# Fitting an antibody to a copper-binding helical bundle

An arginine, with its long stem and positively charged tip, projects from a target helix where both antibody chains reach it. The target is a four-helix bundle copper-binding protein from Bacillales, and the binder is an antibody Fv. All structures here are computed, and every binding outcome is a prediction from a modeled interface rather than a measurement.

Target sequence: MDAQLNNMIKACFRCMEACNISFHACKKAEANLAGCMDLQRECADICNLAIQSMQRSSPFVGEICGLCAQICEACAIECKKHGYQHCRDCAQACDECVEIWRKVAVKMICK

Starting design: VH: QVQLQESGPGLVKPSQTLSLTCSFSGFSPSNFLNNDGWIRQPSGKGLEWLAYINVLGVATYNPSLKSRLTISKDTSKNQVSLKITSVTAADTAVYFCARLNIFGLDYWGQGTLVTVSS VL: DIQMTQSTSSLSASVGDRVTITCRASQRVNNNVAWYQQKPGKAVKLLIYYADHLHSGVPSRFSGSGSGTDYTLTISSLQQEDFATYFCQQYSGSSSTFGQGTKLEIK

Predicted starting complex, target first:
């Protein structure tokens, strides 16, 4: 497995974990965090699919990871609206995931 | 090859809402998802990013203009639209639509001039 | 907001010269920097993406470099058709900002 792809897998795992932790914390807080919770669930699910796609060398890895990055961007934007530490941690993990994907995607581009 | 074409009113009066449409045609790009967006350029000045919208319909706006901007997507017509409310002479510019992949704006329209004048 | 500063607003050079245009970001942008060429009456053209990757169809005399906050576009042997305005852009995160532009004038 390519070292860059393995870094992307690790970033997706960290992002999925941070989203799940923040989702459960948002649920307990009973604040108006429904938008954050919806995106955190979507983000965790797409990160899991992206991990599996990379692990099995899916021919659709580019599309799946691309969608993962866009969902991570949306999740980070929403989470940054809130002052809770678990939201900031989730947003940071999502931003890192997007950043690492850009590095991987550069190697995947056919010129 | 995807091609982009802006459509706009040409002339808009102050305080009105400026509406712009970008139509996409041609072959879809690579296996990466893309954002679409709007950039403007006042005469003799630099480029100013206004908004992006992704394939999920999630919008991102230039913070200095966010309160006046709305970007939307009509997938059935293959179009992306921008509205700017409460326009003034400062909104006179050439308006470009463009497609952003995760590496930058690789496809641009030719631009459409919008003049805000009484 | 991340600001992009092109310190030189215009630059004069001769055909065959090596030209360097610099762009500085107000904070780290993780190589999420692109360079564009704009000529009067022409569509804006992407030259360089991800700081140092040449876009398809762009002549090899164009190159990009830099990291962190400092980024550079280089034209190794200036041609007559290269007179234009050049913009840097950061696209880190979910937003975008452009530098002010550098107009390259051929002597």

That arginine is target R102. Numbering runs sequentially along each chain and follows no antibody scheme. Each variant is made from the running best and compared with it.

## The light-chain loops

Should I expect light-chain G93N with S94I to leave binding intact, or change it? Change it, for the worse, by prediction. In CDR-L3, G93 grazes target E73 and R102, while S94 rests against target I77. The variant has no reliable pose, so contacts cannot explain the loss, and neither edit can be singled out.

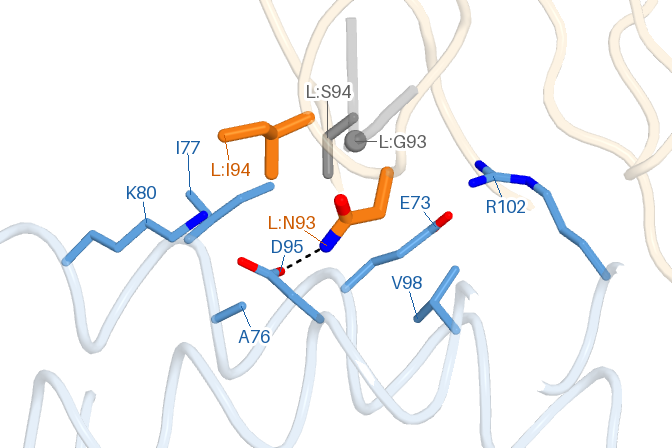
Light-chain G93N and S94I near target E73, I77 and R102, with old side chains gray, new ones orange and target residues blue. In every panel, a dashed line is a polar contact in that particular model; the description keeps to bonds found in a majority of the models.

Is light-chain S92R a gain, a loss, or neutral for binding? A predicted gain. The serine only brushes target R102, whereas the arginine lies against target E99 and forms a salt bridge with it. Longer reach and a complementary charge probably account for the improvement. S92R enters the running best.

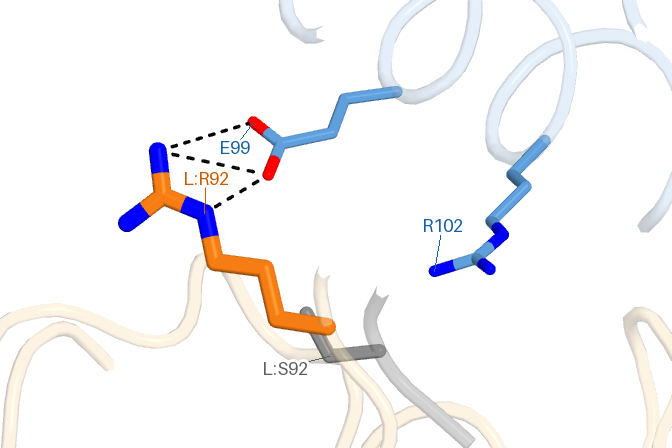
Light-chain S92R beside target E99 and R102.

Does light-chain N32R make the association less stable? Yes, it is predicted to become far less stable. The CDR-L1 asparagine hydrogen-bonds to target R102, and the variant cannot be placed with confidence. A second bulky, positive side chain could both crowd and repel the target's arginine.

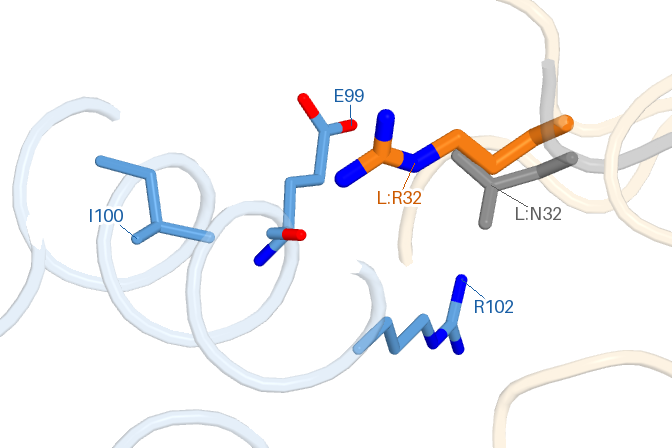
Light-chain N32R laid onto the earlier pose, with target E99, I100 and R102.

Does light-chain Y49L with R92I reduce binding? Yes, it reduces predicted binding. Framework position 49 touches target C110 with either side chain, but isoleucine at 92 gives up the salt bridge to target E99 and only skims R102. The missing charge is a plausible cause, although this variant does not separate the edits.

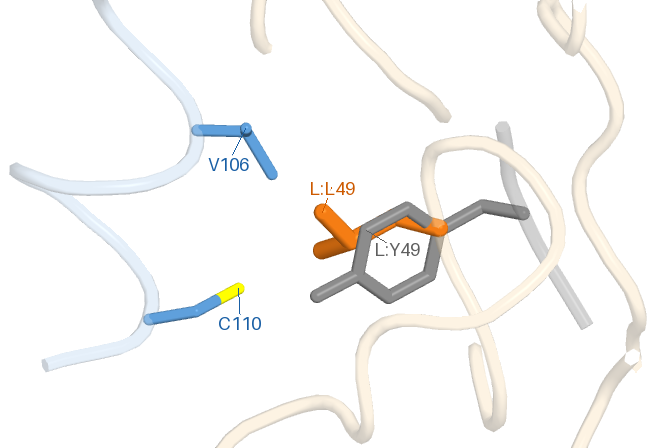
Light-chain Y49L near target V106 and C110.

Should I expect light-chain Y50W with Y91W to change binding? Yes, and the predicted change is much for the worse. Y50 lies against target K103 and V106, and the backbone of Y91 hydrogen-bonds to target R102. The larger rings may not fit, but no dependable pose is available to show whether either clashes.

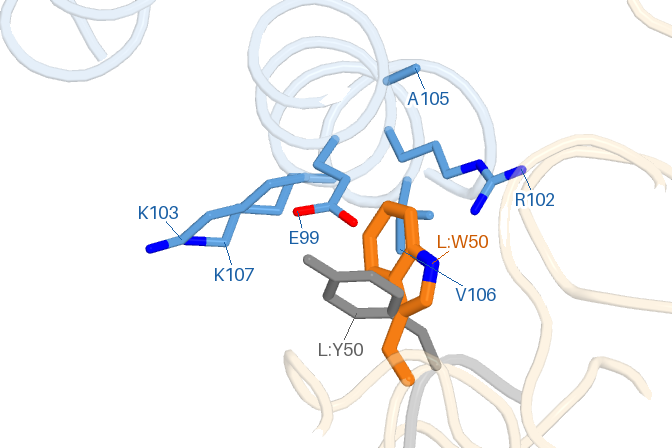
Light-chain Y50W laid onto the earlier pose, near target R102, K103 and V106.

## Both chains along the R102 helix and beyond

Is heavy-chain F32V with V58L a gain, a loss, or neutral? A loss in modeled binding. Position 32 still touches target I109, but leucine at 58 fails to keep the valine's contacts with target A74 and I77. The pose shifts, and heavy-chain N35 loses its hydrogen bond to target E73. Either change of shape could drive this rearrangement.

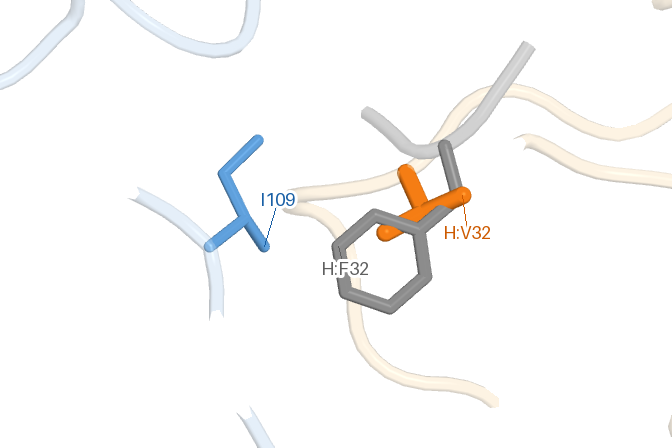
Heavy-chain F32V beside target I109, with the old binder laid onto the new pose.

Does heavy-chain I102T make the association less stable? No, computed stability is about the same. This CDR-H3 isoleucine contacts target W101, R102, A105 and V106, of which threonine keeps R102 and A105. Heavy-chain F103 picks up target I109, which may compensate. The running best keeps the isoleucine.

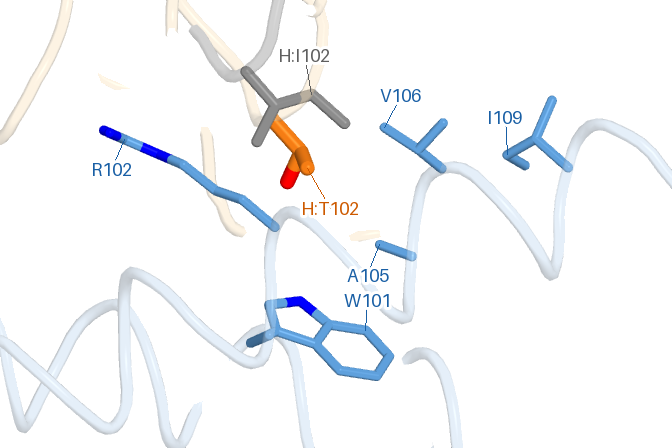
Heavy-chain I102T among target W101, R102, A105, V106 and I109.

Does heavy-chain F32I with light-chain R92N reduce binding? Yes, predicted binding falls sharply. The edits remove a ring that rests on target I109 and the charge that pairs with target E99. Asparagine cannot form that salt bridge, but the variant's pose is too uncertain to apportion the loss.

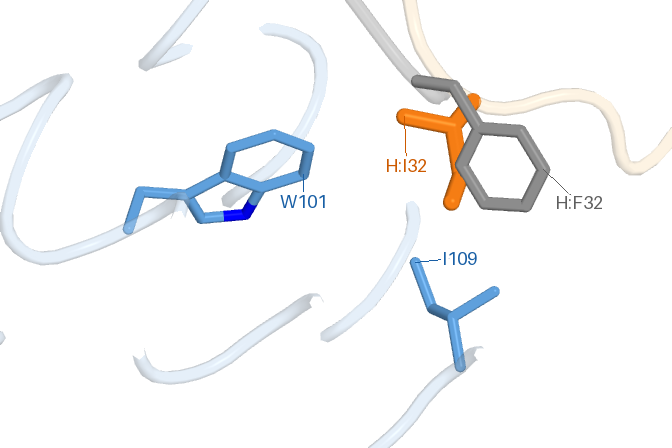
Heavy-chain F32I laid onto the earlier pose, with target W101 and I109.

Should I expect light-chain N30F to leave binding intact? No, expect it to become much worse. In the running best, N30 hydrogen-bonds to target E99. No trustworthy pose emerges for the variant, but phenylalanine's ring cannot make that bond and is probably a poor neighbor for a carboxylate.

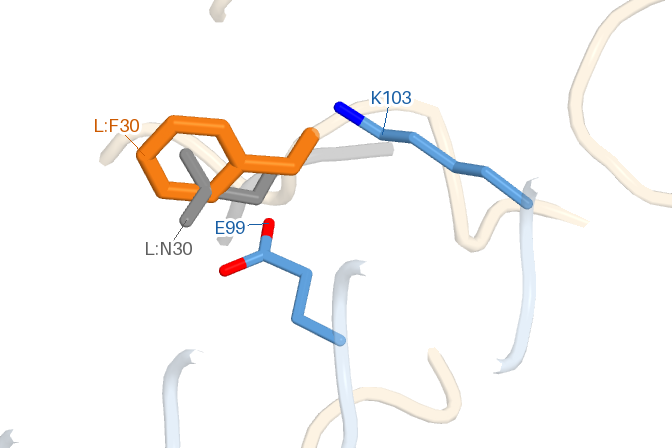
Light-chain N30F near target E99 and K103.

## CDR-H2 and its neighbors

Is heavy-chain V58Y a gain, a loss, or neutral? A gain in predicted binding. Tyrosine keeps the valine's contacts with target A74 and I77 and extends to L39. Its ring seems to span this nonpolar patch, whereas leucine, in the earlier paired variant, makes no lasting contact. V58Y is carried forward.

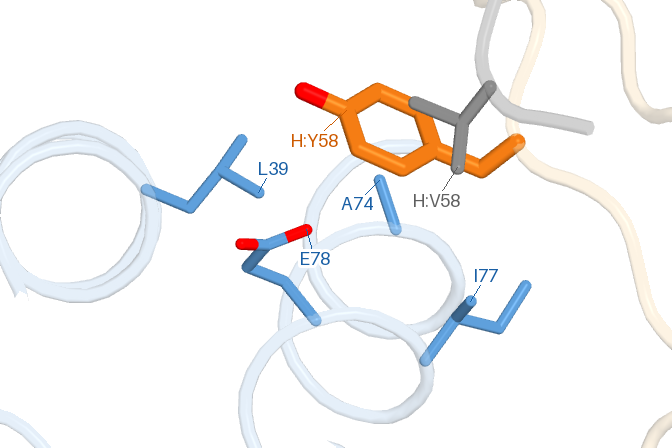
Heavy-chain V58Y with target L39, A74, I77 and E78.

Does heavy-chain N54I make the association less stable? Yes, the modeled association is far less stable. Asparagine hydrogen-bonds to target E73, while isoleucine presses against E73, A74 and I77. Covering a charged group without offering a polar partner likely costs more than the added packing returns.

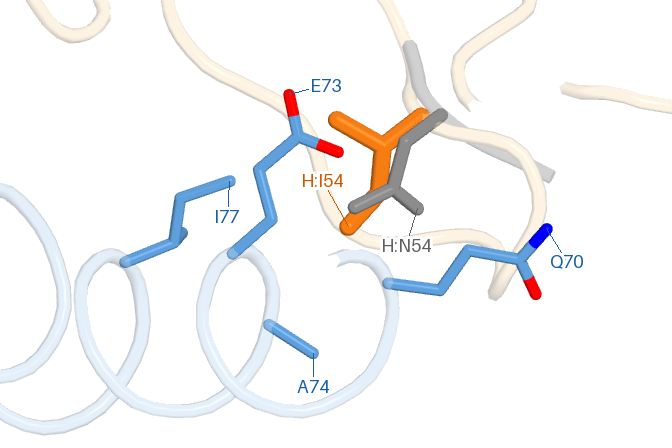
Heavy-chain N54I among target Q70, E73, A74 and I77.

Does heavy-chain V55F reduce binding? No, it increases predicted binding. Valine hardly reaches target Q70 in the running best, but phenylalanine rests against it and hydrogen-bonds to it through the backbone. Heavy-chain N35 and Y52 also gain hydrogen bonds to target Q70 and E73, respectively, suggesting that the loops seat better. V55F joins the running best.

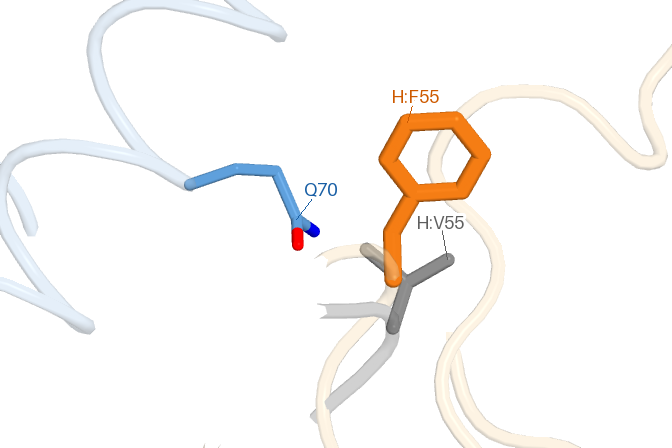
Heavy-chain V55F beside target Q70.

Should I expect heavy-chain Y52F with light-chain G93T to leave binding intact, or change it? Change it, for the better, in the prediction. Position 52 loses its hydrogen bond and packing with target E73, and the new threonine only grazes target D95 and R102. The benefit may be indirect: heavy-chain N35 now bonds to target E73, and the backbones of light-chain Y91 and R92 bond to target R102. Both edits are kept, with neither credited alone.

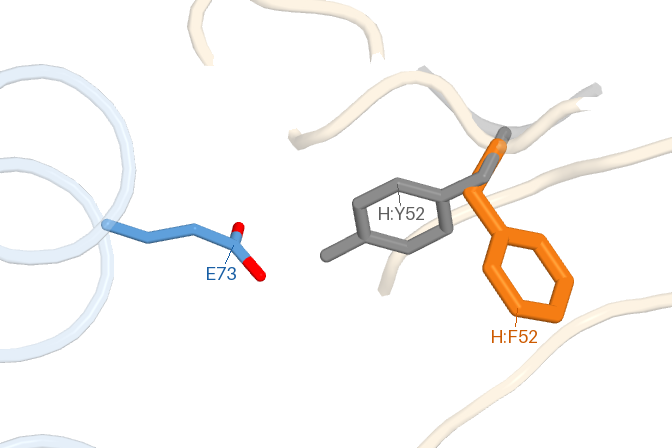
Heavy-chain Y52F beside target E73.

## Around the target's acidic residues

Is heavy-chain N35S with light-chain S94Y a gain, a loss, or neutral? A predicted loss. N35 hydrogen-bonds to target Q70 and E73, which the shorter serine scarcely reaches. Tyrosine at 94 still touches target E73 but hydrogen-bonds to D95 instead. A thinner polar network around target Q70 and E73 may explain the result, and both edits disturb it.

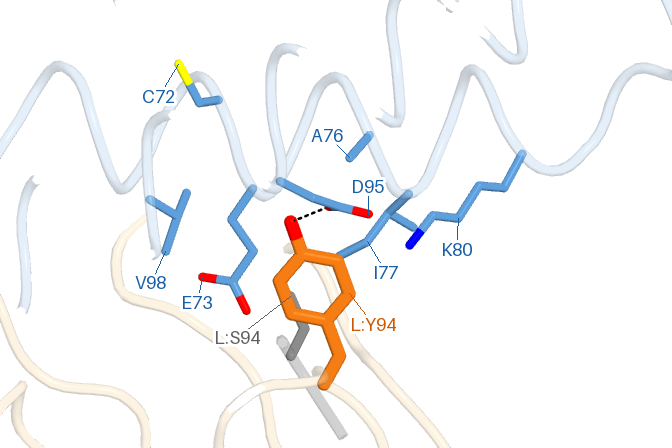
Light-chain S94Y near target E73, I77 and D95.

Does light-chain R92Y make the association less stable? Yes, predicted stability drops greatly. Tyrosine still lies against target E99, but the salt bridge disappears, as does the backbone hydrogen bond to target R102. Light-chain S94 also lets go of target E73. This single edit supports the inference that position 92 needs charge as well as reach.

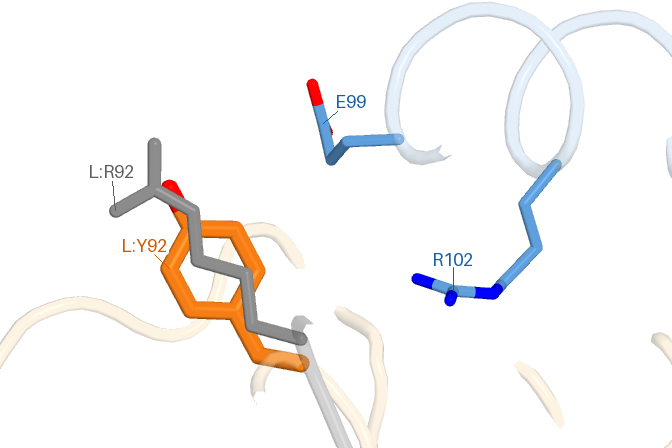
Light-chain R92Y with target E99 and R102.

## The tip of CDR-H2

Does heavy-chain L56V reduce binding? Yes, it reduces computed binding. Leucine touches target Q70 and I71, while the shorter valine reaches only Q70. Heavy-chain N54 also loses its hydrogen bond to target Q70. Leucine's extra length appears to help hold the loop against the helix.

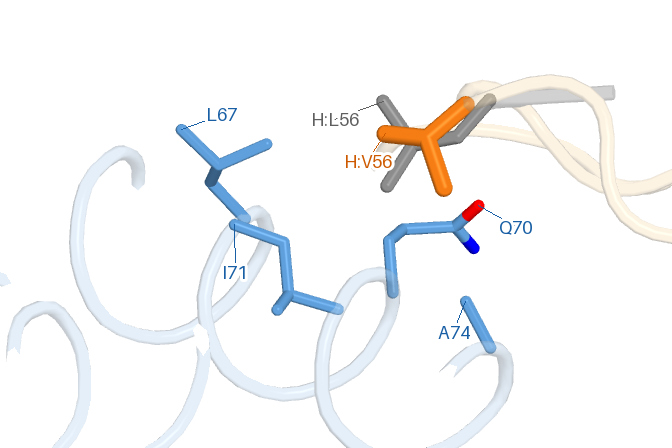
Heavy-chain L56V among target L67, Q70, I71 and A74.

Should I expect heavy-chain F55Y to leave binding intact, or change it? Leave it intact, as modeled. Both residues rest on target Q70 and make the same backbone hydrogen bond, so the hydroxyl seems to add little. The running best keeps phenylalanine.

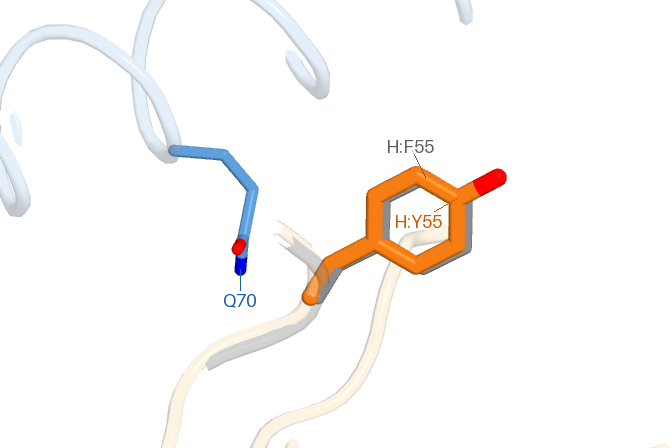
Heavy-chain F55Y beside target Q70.

## The whole interface

The overall best carries heavy-chain Y52F, V55F and V58Y with light-chain S92R and G93T. It is predicted to bind far better than the start, and its interface is modeled with confidence.

Final design: VH: QVQLQESGPGLVKPSQTLSLTCSFSGFSPSNFLNNDGWIRQPSGKGLEWLAFINFLGYATYNPSLKSRLTISKDTSKNQVSLKITSVTAADTAVYFCARLNIFGLDYWGQGTLVTVSS VL: DIQMTQSTSSLSASVGDRVTITCRASQRVNNNVAWYQQKPGKAVKLLIYYADHLHSGVPSRFSGSGSGTDYTLTISSLQQEDFATYFCQQYRTSSSTFGQGTKLEIK

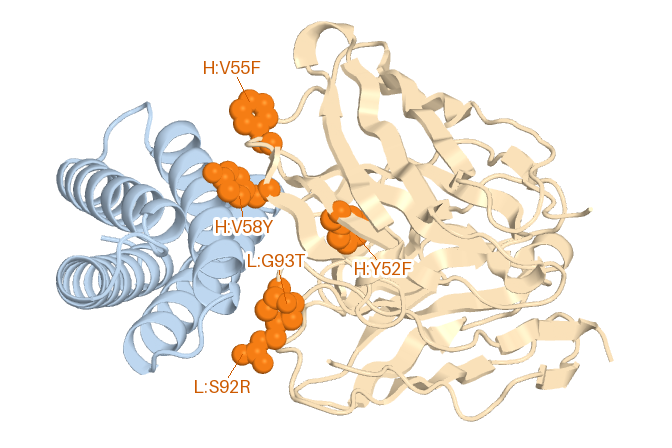
The final complex, with the target pale blue, the binder pale orange and side chains that differ from the start as orange spheres.

Around target E99 and R102, the predictions favor arginine at light-chain 92 and compact, hydrogen-bonding asparagines at light-chain 30 and 32. Around target Q70 and E73, they favor asparagine at heavy-chain 54 and, on paired evidence only, keeping heavy-chain N35 and light-chain S94.

Beside these polar contacts, they favor side chains large enough to pack: an aromatic ring at heavy-chain 55 against target Q70, leucine at heavy-chain 56 reaching target I71, and tyrosine at heavy-chain 58 reaching target L39. Heavy-chain 102 accepts isoleucine or threonine.

The predictions disfavor arginine at light-chain 32, tryptophans at light-chain 50 and 91 together, and replacing the polar groups at light-chain 30, light-chain 92 or heavy-chain 54 with hydrophobic bulk.